Mutational analysis of a minibinder against Caspase-7

The target is Caspase-7 from Chelicerata, possibly a single domain of it: MADSSLNDEADARGIFGRKTKAPDVVGSVIGSLESEDYSMKYGKRGKCLIFNHKIFEPHTRLNVRNGTDADAARLYCRFRELGFEVTLFTDLKWKEVEKVLLKAGKDDYKDDSCFVCCVLSHGEQGILYAADCQYKTEKVFAPFRGDVCPSLAGKPKLFFIQACQGDRLDCGVNVKCRISSDSGDEKETLRIPTHADFLIVYSTVPGFYSWRNTTNGSWFVQSLCAALQKYAYDMDLLQLLTIVNRRVAYDFESFTPHDEEMHLKKQVPCVTSTLTKNIRFCPPSVENS

The starting design is a 63-residue minibinder: GYEELMALARAYMAERKAQGKEVYTPAVKAELVDKFAARFAITDLVKLYEYLWERTNGKLRDD

Modelled complex:
Amino acid sequence: MADSSLNDEADARGIFGRKTKAPDVVGSVIGSLESEDYSMKYGKRGKCLIFNHKIFEPHTRLNVRNGTDADAARLYCRFRELGFEVTLFTDLKWKEVEKVLLKAGKDDYKDDSCFVCCVLSHGEQGILYAADCQYKTEKVFAPFRGDVCPSLAGKPKLFFIQACQGDRLDCGVNVKCRISSDSGDEKETLRIPTHADFLIVYSTVPGFYSWRNTTNGSWFVQSLCAALQKYAYDMDLLQLLTIVNRRVAYDFESFTPHDEEMHLKKQVPCVTSTLTKNIRFCPPSVENS
Amino acid sequence: GYEELMALARAYMAERKAQGKEVYTPAVKAELVDKFAARFAITDLVKLYEYLWERTNGKLRDD
């Protein structure tokens, strides 16, 4: 080798037995590759899928998720107002969920700006429940990777997950407040990572419980939908989600006086982002509504 | 069911109109869904929402 300065090395243990070739799949997006914002100028805002799981088959031994219909209704309304074509699925079995997700991953999103999927269910770390059994959370995201769904490559893919990520409880801590005081627009093919342009918002941090009021819905969805209603056109989505984190973290505390182990617990949502641009919604036009 | 939900929603909107407030706004749609979310089936809530959406965003927005 004449010049090793051009070689990249991994800061990891060696990778053995892996043989891959980059797929020759190219997406197409509107605007400059260096633009600050994802384009919302496609003919359609996009699709929003809502998987609402309320009642589970008896063999699962999973409790009814009373309050989830309030969450589903709010999400439906908020994403409809944002211009999405919203489809609501209730109490699907895993094979039905998988079929919907695989079909959605094969749709043509050429004219869509954005994709949204919401899952409202029981869960564990890395696991979600359908009506009849558990499945890996990654199954929700995998159909929309840039190499699987090239018409979404370079476009934001948003996921909102209301479910436990484990059984740990956040006891909270008291905090004392101190009172004071840019060819050129040359058309070139750019290789992008297959896992880029995802925003995955979990209602809680890994390993932790996620709270739901049986009347008002989950703390997370209540806060998310309130923030979307108030701020969706005013700021970048990540800024908006920081507000959501604060509303959940500051405004809620569990009330289970009959169960001291579960009483006075806290929650904070968890945002995972591989976004490469800002997300700023625009109001939908009459022609696009 | 849906008939009862619509009657309650119309009463709410009538009261709001009597106070000189706007009736067909995104805020009113959100308030109605929140107000009734615990009492009515999701399918009825979606029907109510789409009824209101058409009056704020659909064919009835030609004014």

All structures here are computed models of the complex, and all binding outcomes are predictions drawn from them, not measurements.

Step 1. Carrying Ala38→Asp, the binder is predicted to bind about as well as the starting design, which remains the incumbent, or best design so far. Binder position 38 lies in helix 2 and rests against Thr215 in a target loop. Aspartate keeps that contact but finds no partner for its charge, which may be why it adds nothing.

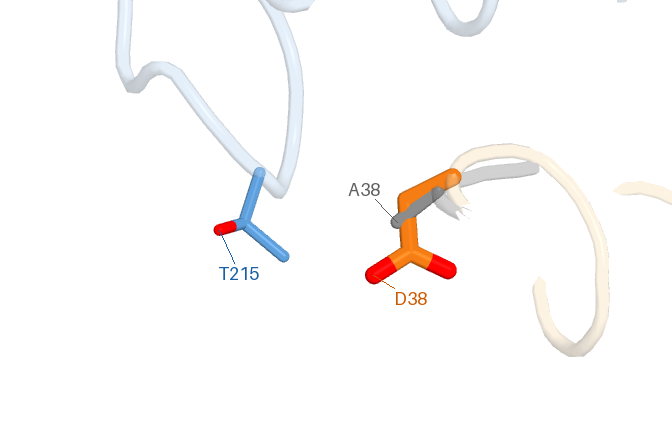
Binder mutation Ala38→Asp beside target Thr215, with the old side chain in gray, the new one in orange and the target in blue. In every panel, a dashed line is a polar contact in that particular model; the discussion ignores those that don't recur across predictions.

Step 2. Tyr49→Arg against this target: a large predicted impairment, and the mutation is dropped. In binder helix 3, Tyr49 lies against target Tyr76, Cys77, Arg80 and Glu81, and hydrogen-bonds to Glu81 and the backbone of Cys77. With arginine, the binder cannot be placed reliably on the target. A flexible, charged side chain probably cannot replace a flat ring that both packs and positions a hydroxyl group.

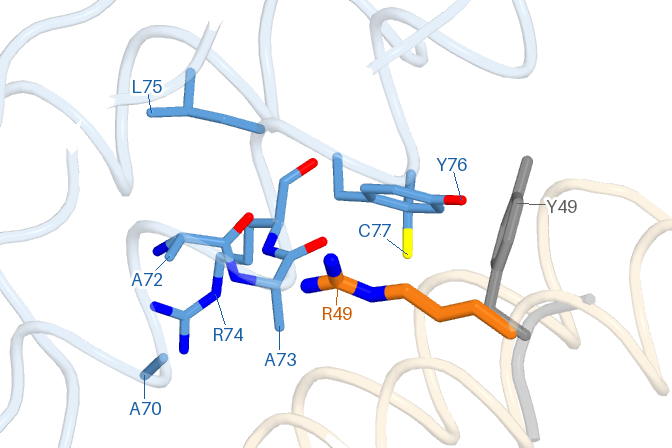
Tyr49→Arg, with the variant laid onto the incumbent's pose near target Ala73, Arg74, Tyr76 and Cys77.

Step 3. The Tyr49→Lys variant versus the incumbent: the variant is expected to bind far more weakly, so Tyr49 stays. Lysine could in principle pair with target Glu81, but no dependable binding arrangement emerges. As with arginine, a positive charge seems a poor exchange for the packing and hydrogen bonds of tyrosine.

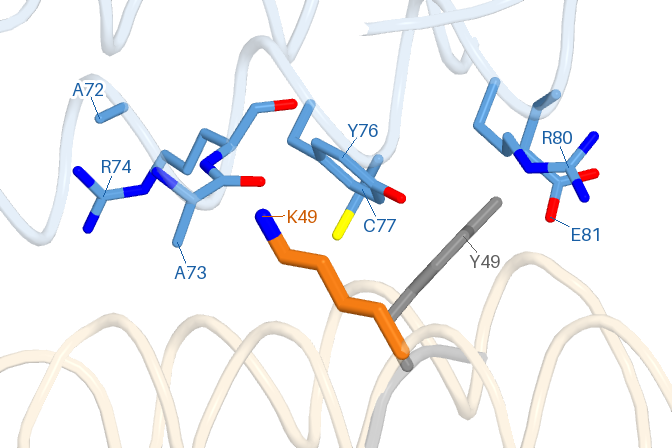
Tyr49→Lys, with the variant laid onto the incumbent's pose near target Tyr76, Cys77, Arg80 and Glu81.

Step 4. With Arg61→Asp, the binder is modelled as binding much like the incumbent, which is retained. Arg61, in binder helix 3, only grazes target Ser289, and aspartate makes no lasting contact. Reversing the charge presumably matters little so far out on the margin of the interface.

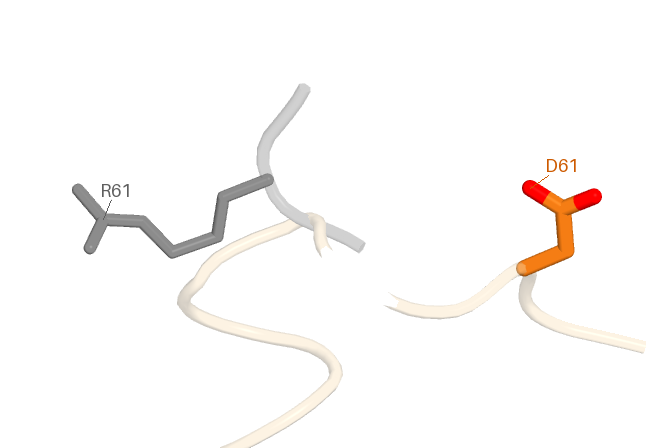
Arg61→Asp, with the earlier binder laid onto the new pose and no target residue close enough to draw.

Step 5. Ile42→Ala against this target: a large predicted improvement, and the variant becomes the incumbent. In binder helix 3, Ile42 touches target Asp69, Ala72, Ala73 and Leu88. Alanine keeps only the Asp69 contact but adds a backbone hydrogen bond to that residue, while binder Trp53 gains contact with target Glu81. The branched isoleucine may hold the helix off the surface, whereas a methyl group lets the main chain come within bonding distance.

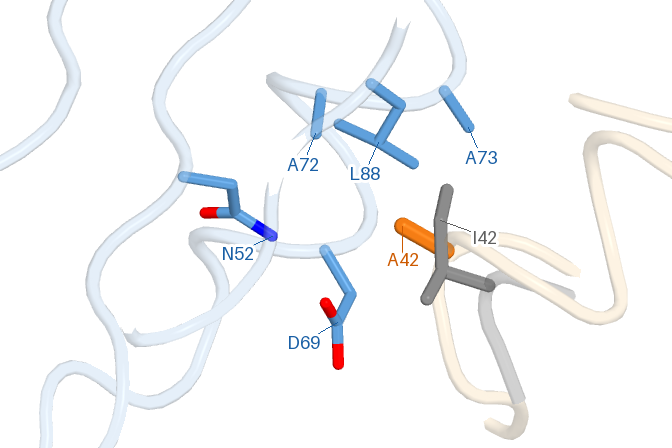
Ile42→Ala among target Asn52, Asp69, Ala72, Ala73 and Leu88.

Step 6. The Glu50→Ala variant versus the incumbent: computed binding is far weaker, and Glu50 is kept. This glutamate in binder helix 3 leans on target Tyr76, hydrogen-bonds to it and forms a salt bridge with target Arg80. Alanine holds on to neither residue. The variant picks up a hydrogen bond from binder Tyr49 to the backbone of target Cys77, also seen in the starting design, but that apparently cannot offset losing the carboxylate.

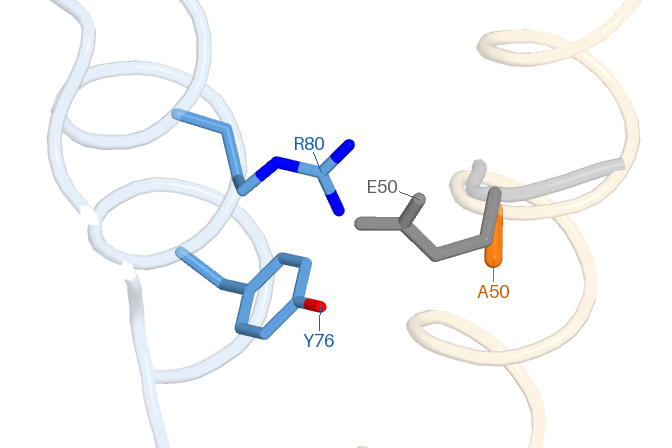
Glu50→Ala beside target Tyr76 and Arg80.

Step 7. Carrying Leu45→Val, the binder is predicted to bind far worse than the incumbent, and the mutation is discarded. Leu45, in binder helix 3, covers target Ala73, while the valine variant has no well-defined placement on the target. Valine is also hydrophobic, but it is shorter and its β-branching suits a helix less well. Either difference could contribute.

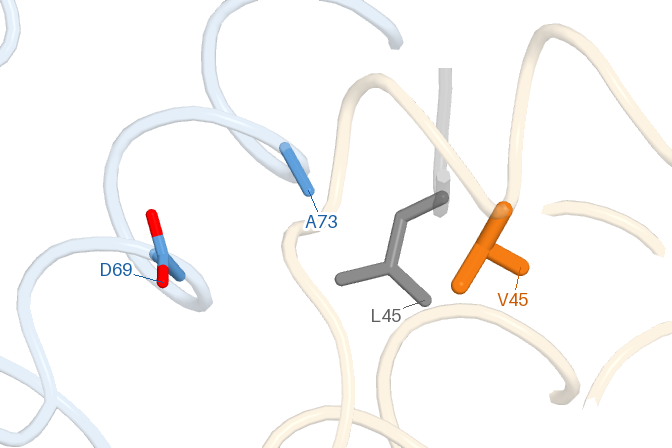
Leu45→Val, with the variant laid onto the incumbent's pose near target Asp69 and Ala73.

Step 8. Lys29→Arg against this target: a predicted improvement, carried forward together with Ala42. From binder helix 2, both lysine and arginine form a salt bridge with target Glu81, and in the variant binder Trp53 loses its contact with that glutamate. The broad guanidinium group of arginine may engage the carboxylate with better geometry, although the contacts alone do not explain the gain.

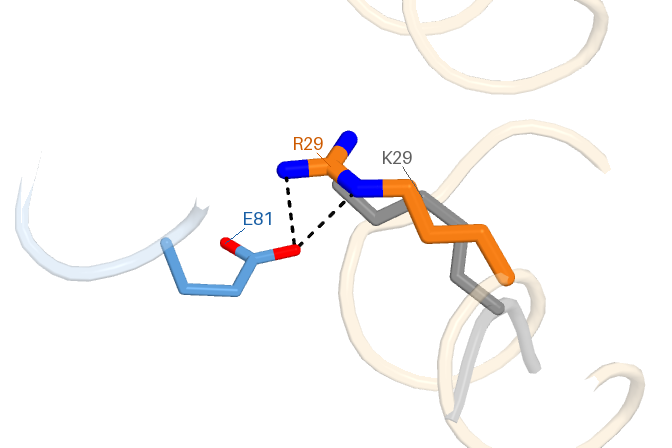
Lys29→Arg beside target Glu81.

Step 9. The Ala30→Leu variant versus the incumbent: the variant is expected to bind more tightly and takes its place. Ala30, in binder helix 2, scarcely reaches target Arg78. Leucine settles against target Cys77, Arg78, Glu81 and Gln229, and binder Asp34 gains a salt bridge with Arg78. The larger side chain probably fills unused space over the cysteine and the aliphatic stems of its polar neighbours.

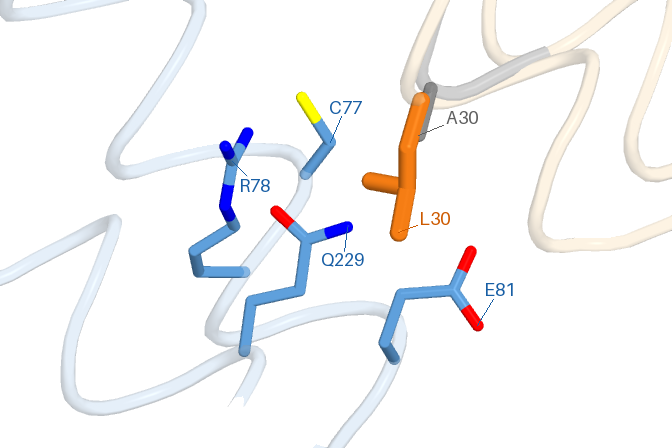
Ala30→Leu among target Cys77, Arg78, Glu81 and Gln229.

Step 10. With Arg61→Tyr, the binder is computed to bind like the incumbent, so Arg61 stays. Neither side chain at this helix 3 position is in consistent contact with the target, and the aromatic ring appears to have no surface to cover.

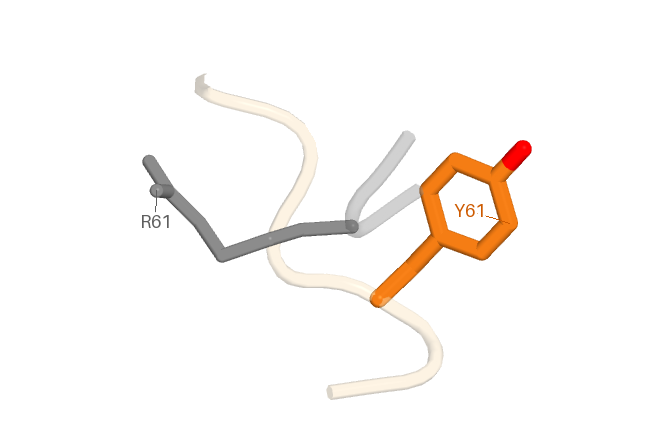
Arg61→Tyr, with the earlier binder laid onto the new pose and no target residue near enough to show.

Step 11. Ala37→Met against this target: little predicted difference, and the incumbent stands. Ala37, in binder helix 2, sits on target Ala70, and methionine extends the contact to target Arg74. However, binder Asp34 loses its salt bridge with Arg74, and binder Val33 no longer meets target Ala73. The gain and the losses plausibly cancel.

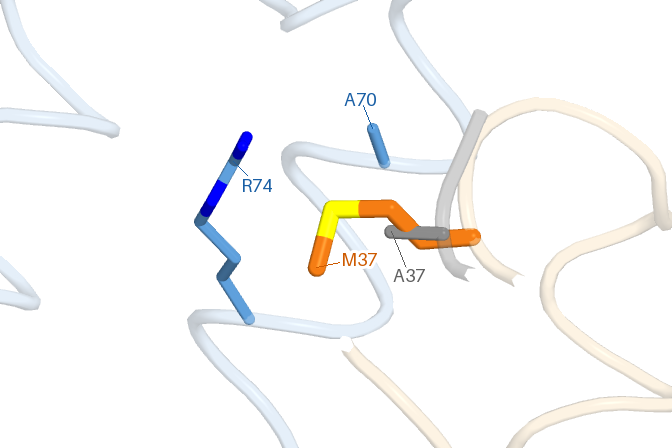
Ala37→Met beside target Ala70 and Arg74.

Step 12. The Ala42→Glu variant versus the incumbent: modelled binding is far weaker, and Ala42 is retained. Glutamate contacts target Asn52, Asp69, Ala72, Leu88 and Thr90, with hydrogen bonds to the strand residues Asn52 and Thr90. It also gives up the backbone hydrogen bond to Asp69 and brings a negative charge close to that aspartate. Repulsion and the lost bond probably outweigh the added contacts.

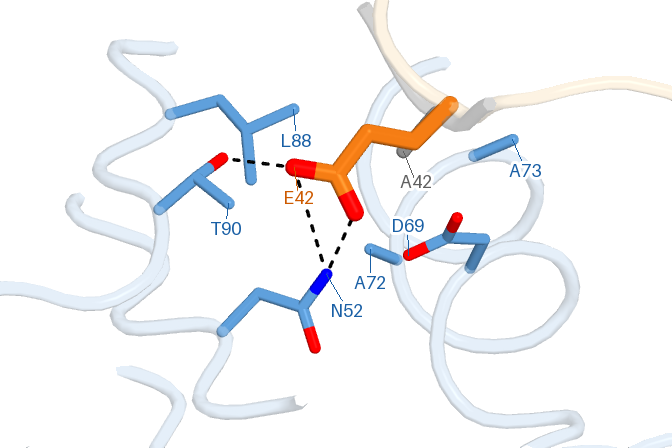
Ala42→Glu among target Asn52, Asp69, Ala72, Ala73, Leu88 and Thr90.

Step 13. Carrying Arg61→Glu, the binder is expected to match the incumbent, and the mutation is not adopted. Like arginine, glutamate forms no persistent contact with the target. Basic, acidic and aromatic residues all fare alike here, consistent with a position outside the interface.

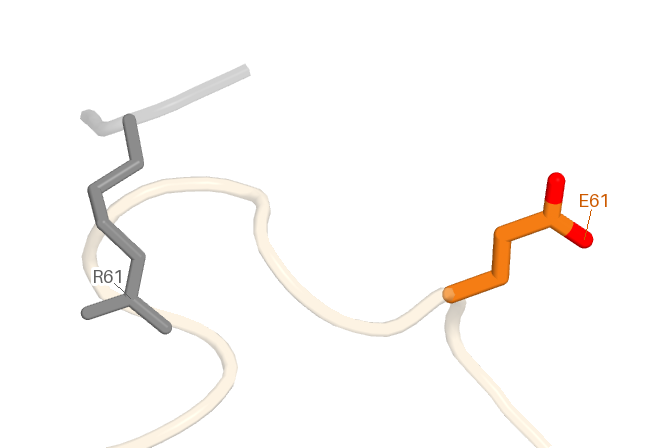
Arg61→Glu, with the earlier binder laid onto the new pose and no target residue within drawing range.

Step 14. Leu45→Lys against this target: a large predicted impairment, so Leu45 remains. Lysine still reaches target Ala73, but binder Ala37 loses contact with target Ala70. A charged amine is probably costly against this small nonpolar patch. Taken with the valine result, this suggests that the position needs both the shape and the hydrophobicity of leucine.

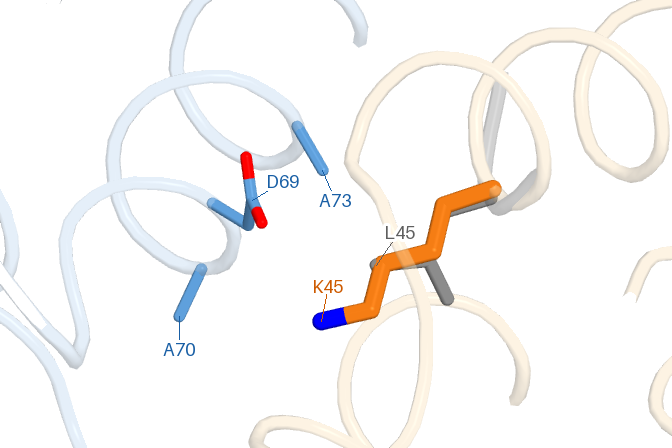
Leu45→Lys near target Asp69, Ala70 and Ala73.

Step 15. The Tyr49→Arg variant versus the incumbent, which now carries Arg29, Leu30 and Ala42: predicted binding is again far weaker, and tyrosine is kept. Tyr49 makes the same contacts with target Tyr76, Cys77, Arg80 and Glu81 as at the start, and arginine again leaves the binder's placement uncertain. The gains elsewhere do not seem to make the tyrosine dispensable.

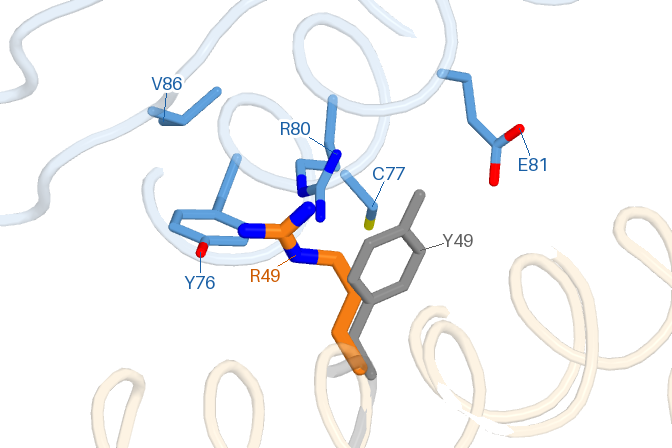
Tyr49→Arg, with the variant laid onto the incumbent's pose near target Tyr76, Cys77, Arg80, Glu81 and Val86.

Step 16. With Ala37→Val, the binder is modelled as binding about as well as the incumbent, which is unchanged. Valine keeps the contact with target Ala70 and adds one with target Arg74, but binder Asp34 loses its salt bridge to Arg74 and binder Val33 parts from target Ala73. Methionine makes the same trade, suggesting that extra bulk here redistributes contacts without net benefit.

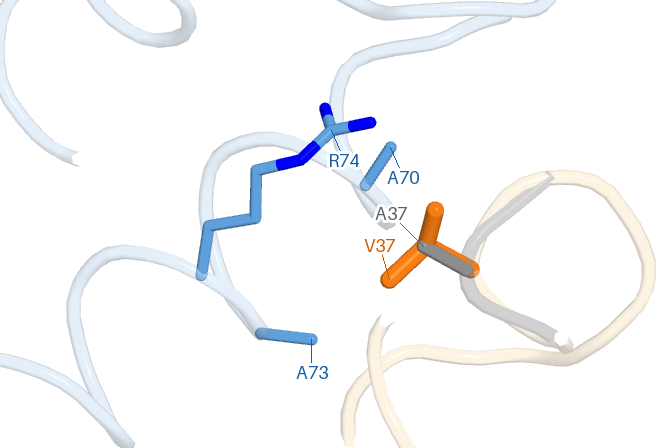
Ala37→Val near target Ala70, Ala73 and Arg74.

Step 17. Ala42→Ile against this target: a predicted impairment, and Ala42 stays. Returning to the original residue restores packing against target Ala72, Ala73 and Leu88 but removes the backbone hydrogen bond to target Asp69. Both isoleucine and glutamate touch more of the target than alanine does, lack this bond and fare worse, which supports the inference that close backbone approach matters more here than side-chain coverage.

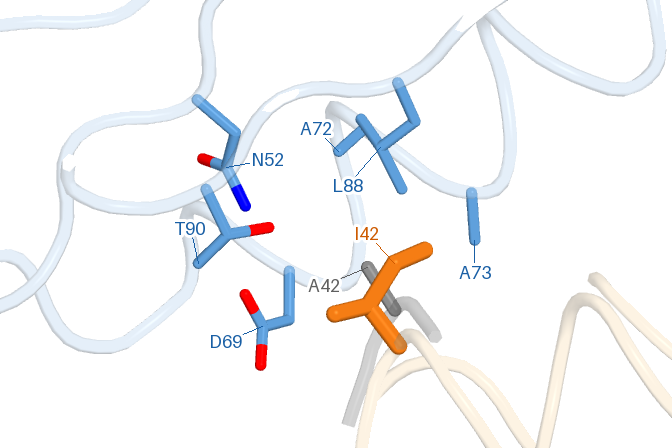
Ala42→Ile among target Asn52, Asp69, Ala72, Ala73, Leu88 and Thr90.

The best design overall is Lys29→Arg/Ala30→Leu/Ile42→Ala. It is predicted to bind far better than the starting design, and its interface is modelled with confidence.

Its sequence is: GYEELMALARAYMAERKAQGKEVYTPAVRLELVDKFAARFAATDLVKLYEYLWERTNGKLRDD

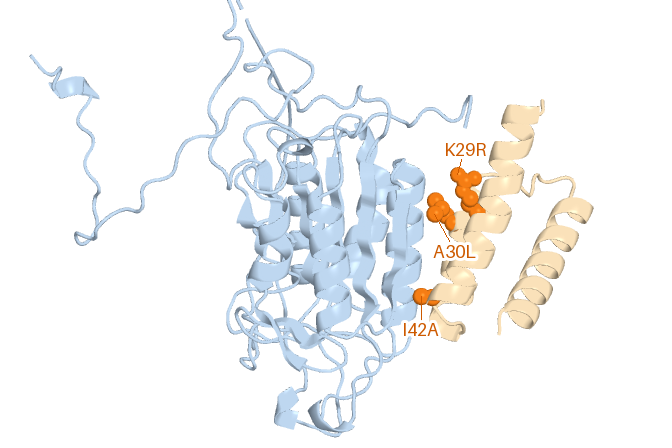
The final complex, with the target in pale blue, the binder in pale orange and the side chains that differ from the start as orange spheres.

The predictions favor a binder that lays helices 2 and 3 along the target's helical surface from Asp69 to Glu81. On binder helix 3, they favor tyrosine at 49 for ring packing and hydrogen bonds around target Cys77 and Glu81, glutamate at 50 to engage target Tyr76 and Arg80, and leucine at 45 over target Ala73. Binder position 42 does best with a small residue, alanine, which appears to allow the backbone hydrogen bond to target Asp69.

On binder helix 2, the predictions favor arginine at 29 opposite target Glu81 and a sizeable hydrophobic residue, leucine, at 30 against target Cys77, Arg78, Glu81 and Gln229. Other binder residues contribute contacts in the final model but are untested by mutation: Val33 meets target Ala73 and Cys77, Asp34 pairs with target Arg74 and Arg78, Val46 rests on target Tyr76, and Trp53 lies against target Arg80 and, once again, Glu81.

The changes to avoid, on these predictions, are a basic residue in place of binder Tyr49, removal of the carboxylate at 50, a shorter branched or positively charged residue at 45, and a bulky or acidic residue at 42. Binder positions 37, 38 and 61 tolerate the substitutions tried but gain nothing from them. Added bulk is favored where it fills open space and preserves the existing polar contacts.